# Fitting a Minibinder to a Mixed Polar and Nonpolar Surface

The site on this bacterial DUF1993 domain-containing protein poses a problem of mixed chemistry. Acidic side chains lie near an arginine, while the neighboring loops and strand present backbone groups, prolines and an aromatic ring. A binder has to cover nonpolar surface while compensating any polar groups it strips of water.

Target sequence: MSLSMYDVSIPIFIRAFENLSSILKKAEAHAVANNLDLASLTEARLTDDMLPFTAQVQIATDSAKGCAARLAGIEVPSFPDTEKTFPELQARIEKTLDFLRSIDAAKVKDSEAREITLTFPSGKMDFTGQSFLLTFALPNFFFHITTAYALLRQKGVPIGKMDFLGGR

Starting minibinder, 67 residues: QDEEFERLLEKAKSASDADRLEALSELMDFIFENGHGDKFDIALEELRQANPKAYDELRDAYRLIYR

Backbone model:
Amino acid sequence: MSLSMYDVSIPIFIRAFENLSSILKKAEAHAVANNLDLASLTEARLTDDMLPFTAQVQIATDSAKGCAARLAGIEVPSFPDTEKTFPELQARIEKTLDFLRSIDAAKVKDSEAREITLTFPSGKMDFTGQSFLLTFALPNFFFHITTAYALLRQKGVPIGKMDFLGGR
Amino acid sequence: QDEEFERLLEKAKSASDADRLEALSELMDFIFENGHGDKFDIALEELRQANPKAYDELRDAYRLIYR
Repeated sequence: MSLSMYDVSIPIFIRAFENLSSILKKAEAHAVANNLDLASLTEARLTDDMLPFTAQVQIATDSAKGCAARLAGIEVPSFPDTEKTFPELQARIEKTLDFLRSIDAAKVKDSEAREITLTFPSGKMDFTGQSFLLTFALPNFFFHITTAYALLRQKGVPIGKMDFLGGR
Repeated sequence: QDEEFERLLEKAKSASDADRLEALSELMDFIFENGHGDKFDIALEELRQANPKAYDELRDAYRLIYR
């Protein structure tokens, strides 16, 4: 049995966001328990020219959302970047999960050859559904959730690799 | 330089669908030369209300190039 485009996209995003939501809960609980300023976590950066923790979560949600919508051939819904707090980031994750769960798997199933074009002010990037998922969307998604994890770990939140992978 | 930033920002805020990507390209080129963080944030804040399509496109381009 071969894996479908659905099997290697939407369920992977959903599982990763469930794990990230649990990680965010631990981060918030850690900050409360230690009387830490919550902004010291949400505004944290690995270095000055990397984006803060809030942006890492926002981009991860948009990477999965954009991938799912494009593979399904539907319009990408717009989520403005307004979150500043852990509850607001959790709400964004839930909104993203609701969207991902709403996607008709049949629309994603045969998307390997679908033409996908990302258009930017600087030019265009052309993909098939397969190359988009495997060379752009999944790498970009995991880049940002890993960065979010690393920021929290660097700040002393008691999380480990099993939290990221889903083993608590 | 502030006058040029304001001119480019107003151009992006009022851009039609046909002109939007060119206006954003000019704005991004200026921001990269002169002051990333605070001019970029100003541009995003003003575009969010004035031209939501330009907001999305500028933000998405930034996310690919700068982190």

All structures and binding outcomes here are computed predictions, and none comes from an experiment.

In the starting model, binder helix 2 lies against target P121. On helix 4, R59 and R63 form salt bridges with target D62 and D81, and L64 rests on target F120 and F136. Each round mutates the incumbent, the best design so far. Residues belong to the binder unless marked as the target's.

## Helices 3 and 4 and the tail

Round 1 introduces D56T+D60L on helix 4, and the variant underperforms in silico. In the incumbent, D56 hydrogen-bonds to target S78 and D60 grazes target F120. Threonine may be a poorer partner for that serine, but the variant cannot be placed reliably, so its contacts are unknown. The starting design stays.

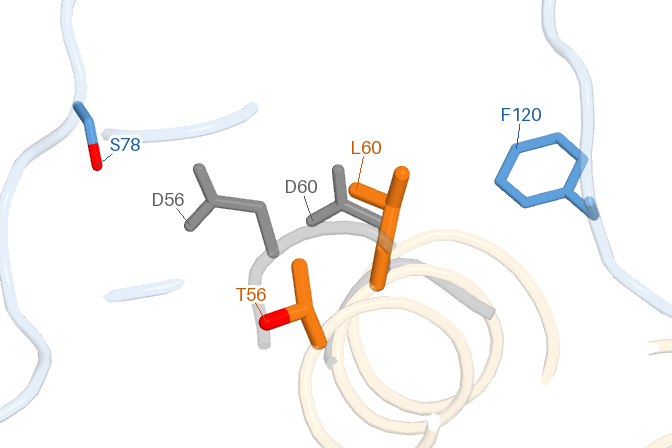
D56T+D60L near target S78 and F120, with old side chains in gray, new ones in orange and target residues in blue. Throughout, dashed lines are the polar contacts of just the one model drawn; the text goes by what most predictions agree on, which may be fewer bonds.

Round 2, R48M+R67N, is predicted to boost binding. On helix 3, R48 only brushes target P80 and T82, whereas M48 settles against that proline. At the C terminus, R67 leans on target M50; N67 instead hydrogen-bonds to target Q56 and the L51 backbone, and packs against target L51, F143 and H144. Either the nonpolar contact or the compact amide could explain the gain. Both mutations are kept.

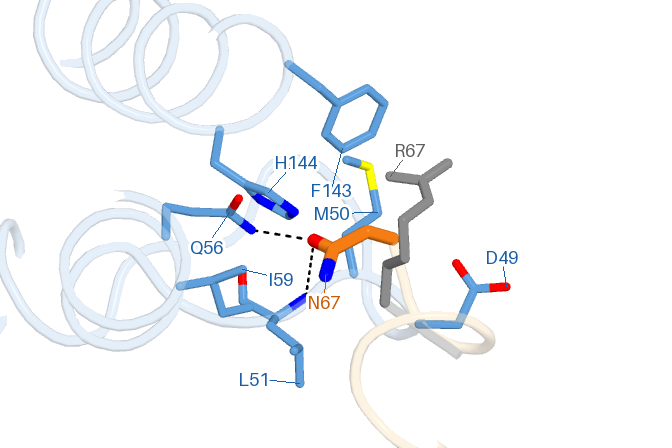
R67N among target M50, L51, Q56, F143 and H144.

With G37E+I65H, round 3 outperforms the incumbent in silico and replaces it. Neither position 37 on helix 3 nor position 65 on helix 4 holds a steady contact with the target before or after, so the contacts do not explain the result.

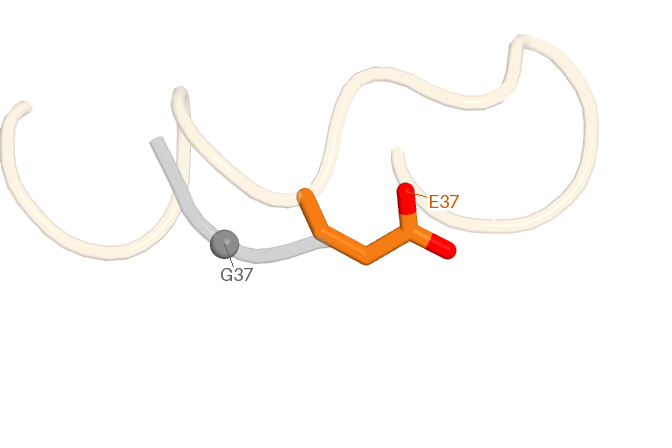
G37E, with no target residue near enough to be drawn.

## The face of helix 4

Round 4 tries R63V+L64G, which is predicted to bind far worse. R63 lies against target I59 and D62 and pairs with target D62 and D81, while L64 covers target F120. The variant has no dependable pose. Valine cannot form salt bridges and glycine offers no side chain for packing, so both may contribute.

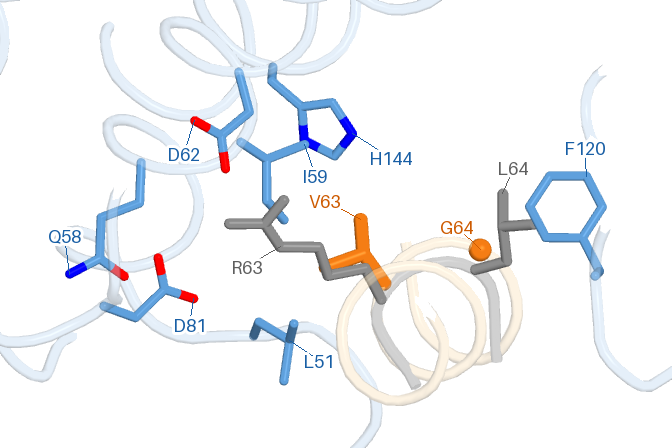
R63V+L64G laid onto the earlier design's pose, near target I59, D62, D81 and F120.

In round 5, S16N+R63Y underperforms by a wide margin in silico. Loop position 16 makes no lasting target contact in either form. Y63 packs against target L51 and I59, but the arginine's salt bridges are gone, and R59 loses its hydrogen bond to the target F79 backbone. Aromatic packing seems a poor substitute for positive charge here.

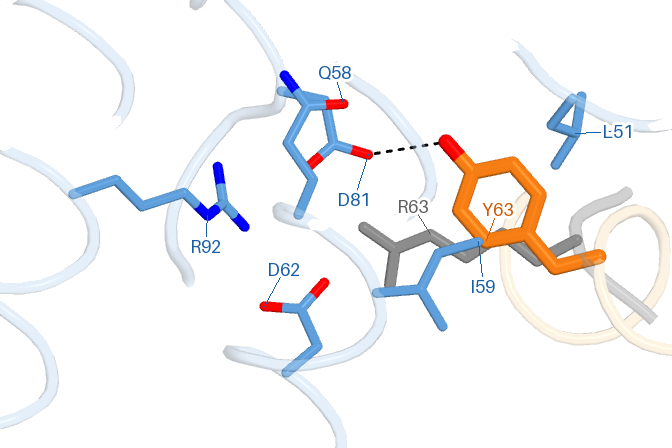
R63Y beside target L51, I59, D62 and D81.

A61M+R63I, in round 6, is predicted to diminish binding sharply. A61 only skims target P121, and no trustworthy pose shows where the methionine would go. Isoleucine cannot pair with the target's aspartates, a plausible cause, although added bulk at 61 may also matter.

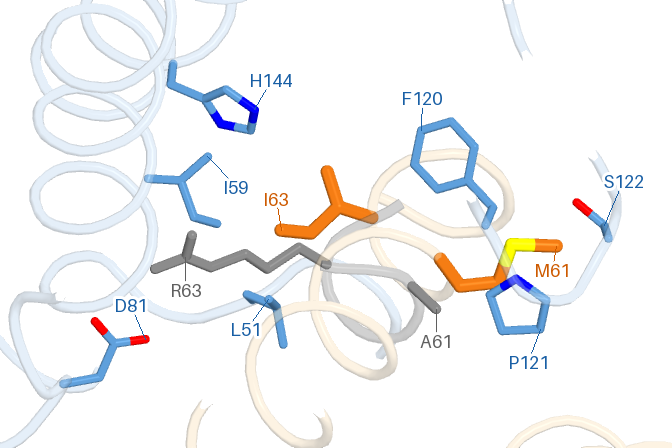
A61M+R63I with target I59, D81, F120 and P121.

Round 7 brings D56L+R59M and is predicted to bind much worse. Besides its salt bridges, R59 hydrogen-bonds to the target F79 backbone, next to the bond between D56 and target S78. Neither nonpolar replacement can reproduce these interactions, which may explain the drop, though the variant's placement is uncertain. The round 3 design remains the incumbent.

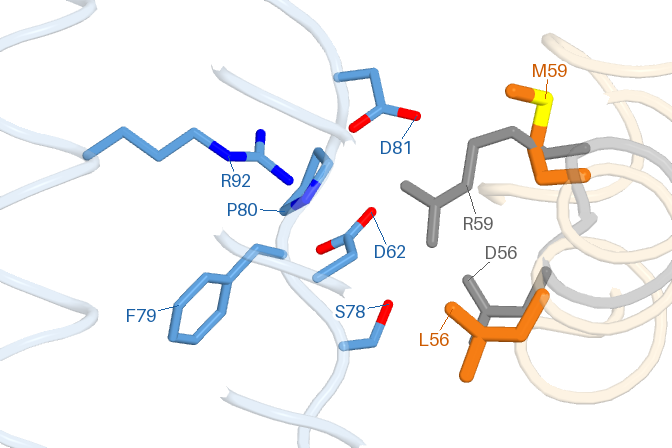
D56L+R59M near target D62, S78, F79 and D81.

## Around target F120 and P121

Round 8 combines M28F+E57L+Y66T and outperforms the incumbent in silico. On helix 4, L57 packs against target P121, which the glutamate hardly reaches. The other two positions lose contact: F28 on helix 2 only grazes that proline, and T66 in the tail gives up the tyrosine's packing and a backbone hydrogen bond with target L51. Leucine on a proline ring is a reasonable source of the gain, but it is not tested alone. All three mutations carry forward.

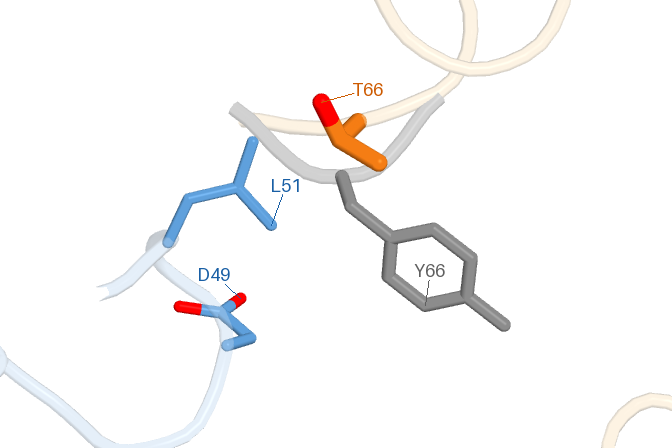
Y66T beside target D49 and L51.

For round 9, L21F+R59E, the prediction is far worse binding. L21 on helix 2 rests on target T119, and R59 pairs with target D62 and D81. The variant yields no reliable pose, but a glutamate facing these aspartates would be expected to repel them. The phenylalanine's effect cannot be separated out.

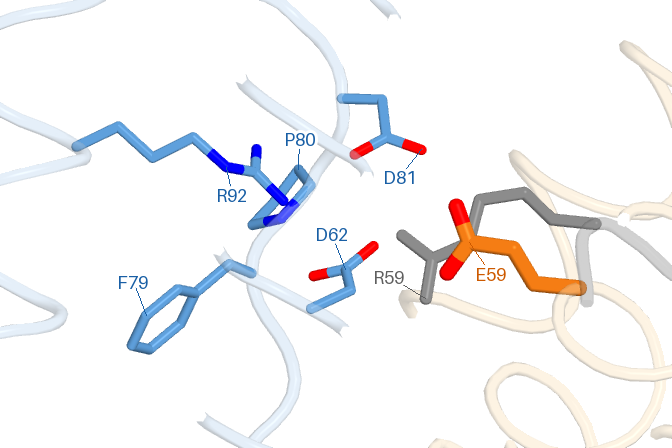
R59E among target D62, F79, D81 and R92.

Round 10 makes L24V+A61G, and this pair is predicted to boost binding. Position 24 on helix 2 touches target P121 only lightly either way, while G61 trades alanine's packing on that proline for glancing contact. Nearby, S25 gains a hydrogen bond to the target P121 backbone, and L57 and D60 now pack against target F120. Smaller side chains may let the helices sit closer, offsetting glycine's usual cost to helix stability. This variant becomes the incumbent.

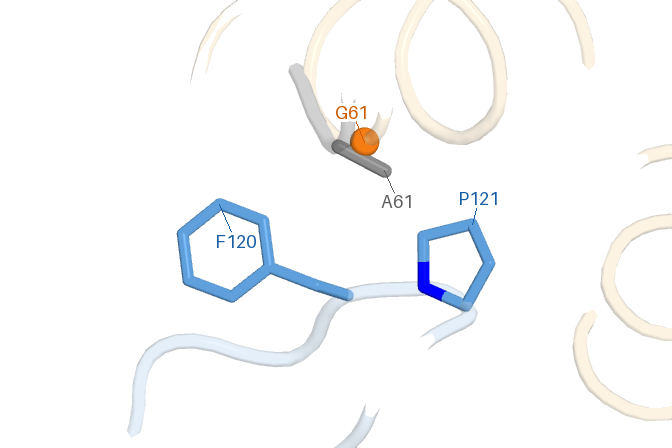
A61G next to target F120 and P121.

## The tail and its neighbors on helix 4

In round 11, L57M+L64F+T66R is predicted to bind worse. M57 keeps target P121 but loses F120, while F64 reaches target F136 as well as F120. R66 adds a hydrogen bond to the target D48 backbone, yet also comes close to target R45. That repulsion or the lost packing at 57 may outweigh the additions; new contacts alone do not guarantee a better design.

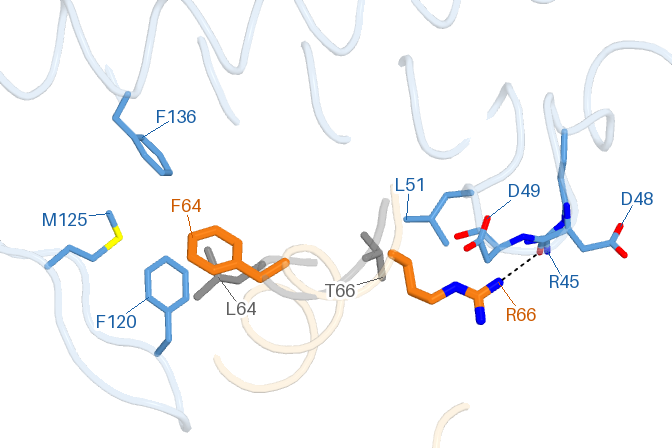
L64F+T66R with target R45, D48, L51, F120 and F136.

Round 12, D56E+T66Y, underperforms in silico. E56 preserves the hydrogen bond to target S78, but Y66 gives up threonine's packing on target L51 and merely brushes target D49. Both M48 and Y55 also lose their packing against target P80. The larger side chains may shift how the binder sits, and neither is kept.

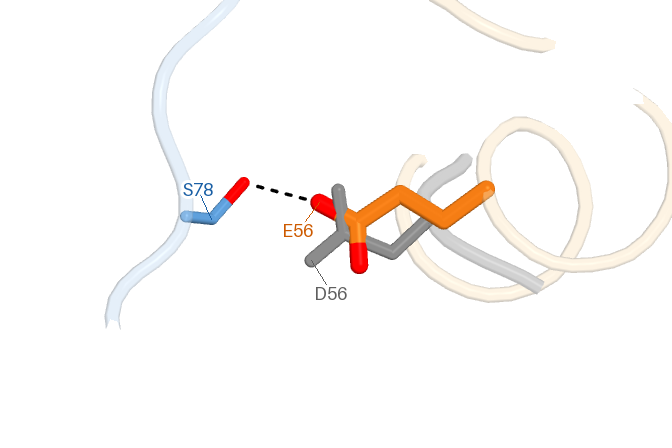
D56E beside target S78.

## The target's aspartates and flanking prolines

Round 13 pairs F28M+R63Y and is predicted to diminish binding greatly. Either residue at 28 packs against target P121. Y63 now hydrogen-bonds to target D81, but the salt bridges from this position disappear, and R59 again loses the target F79 backbone. The parallel with round 5 suggests that a neutral hydroxyl cannot stand in for arginine's charge.

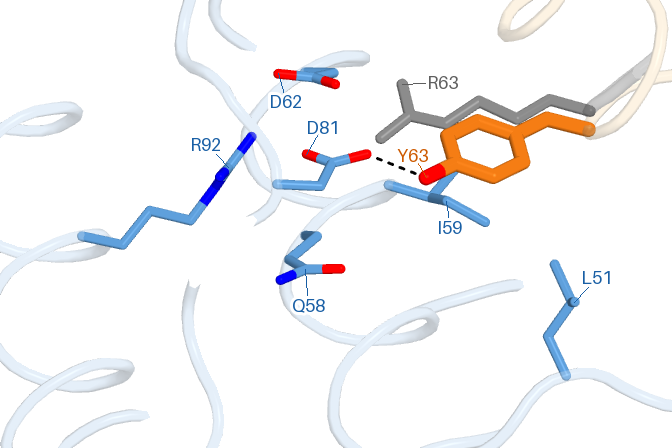
R63Y near target L51, I59, D62 and D81.

With D56S+R59H, round 14 underperforms heavily in silico. S56 makes no steady target contact, and H59 scarcely reaches target D81, leaving the former salt bridges and hydrogen bonds unmade. Packing by M48 and Y55 on target P80 goes too. Both replacements are shorter, and histidine is mostly neutral at physiological pH, so reach and charge probably both matter.

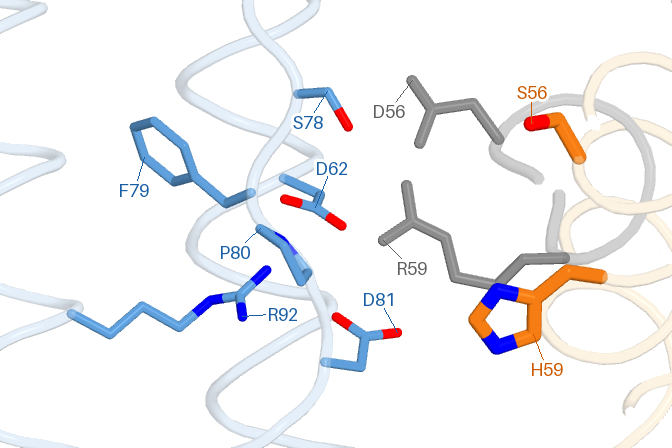
D56S+R59H facing target D62, S78, F79 and D81.

Round 15 tests M48R+L57I, which is predicted to bind worse. R48 retains target P80 but loses T82, and I57 retains target P121 but loses F120. Each position thus covers less surface. As in round 11, replacing L57 coincides with losing target F120, hinting that leucine's shape suits this spot, although neither round isolates it.

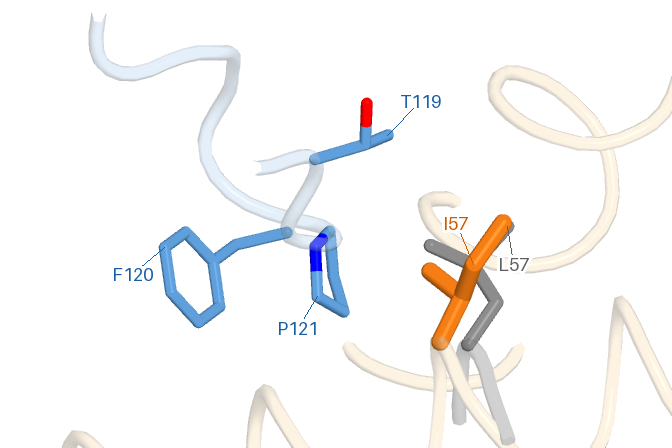
L57I alongside target T119, F120 and P121.

Y55I+R63H, in round 16, is predicted to bind far worse. In the incumbent, Y55 on helix 4 lies against target P80 and hydrogen-bonds to the target D81 backbone. The variant's position is unresolved, but isoleucine lacks tyrosine's hydroxyl and histidine is unlikely to maintain the salt bridges of R63.

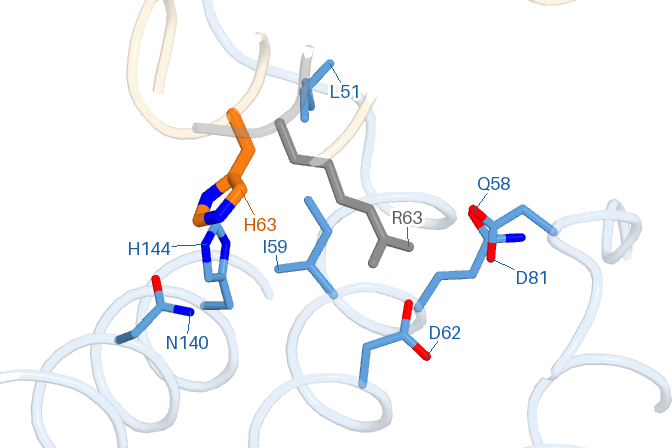
R63H among target I59, D62, D81 and H144.

Round 17 introduces R59Y+R63H and underperforms severely in silico. Both arginines that pair with target D62 and D81 are replaced, and no credible pose emerges. The likely cause is the loss of positive charge opposite those aspartates. The incumbent stands.

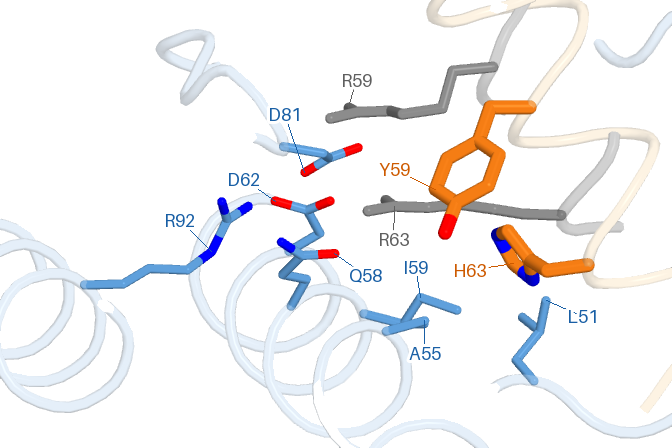
R59Y+R63H near target I59, D62, D81 and R92.

## The interface as a whole

The best design is the one from round 10, carrying L24V+M28F+G37E+R48M+E57L+A61G+I65H+Y66T+R67N. It is predicted to bind far better than the start, and its interface is modelled with confidence.

Final sequence: QDEEFERLLEKAKSASDADRLEAVSELFDFIFENGHEDKFDIALEELMQANPKAYDLLRDGYRLHTN

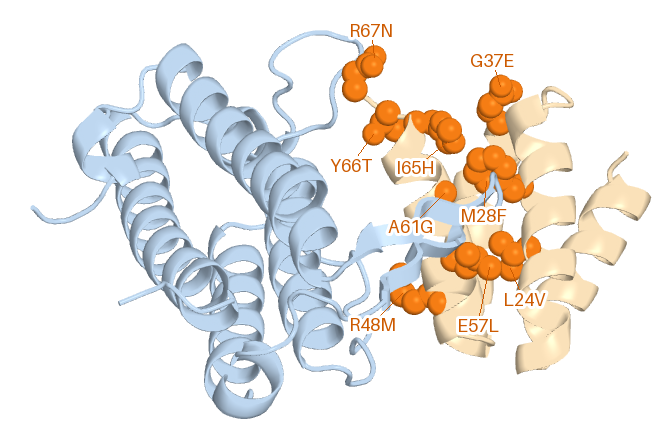
The final complex, with the target in pale blue, the binder in pale orange and side chains that differ from the start as orange spheres.

The predictions most strongly favor arginines at binder positions 59 and 63, where they reach target D62 and D81 despite the nearby target R92. Every variant that replaces either is predicted to bind far worse. None is a single mutation, and lysine is untested, but the pattern argues against nonpolar, aromatic or histidine replacements, and against glutamate at 59.

Beside this charged center, the favored designs engage the target loop from S78 to T82 with aspartate at 56, tyrosine at 55 and methionine at 48. They cover target F120 and P121 with leucines at 57 and 64 and phenylalanine at 28. Small residues at 24 and 61 accompany a hydrogen bond from S25 to the target backbone.

At the tail, the predictions favor compact polar residues, T66 and N67, near target D49 and L51, and they disfavor the variants that replace T66 with arginine or tyrosine. These outer preferences rest on combined mutations and are more tentative. Overall, the models favor a binder that keeps both arginines on the aspartates and flanks them with nonpolar side chains sized to fit the prolines and the aromatic ring.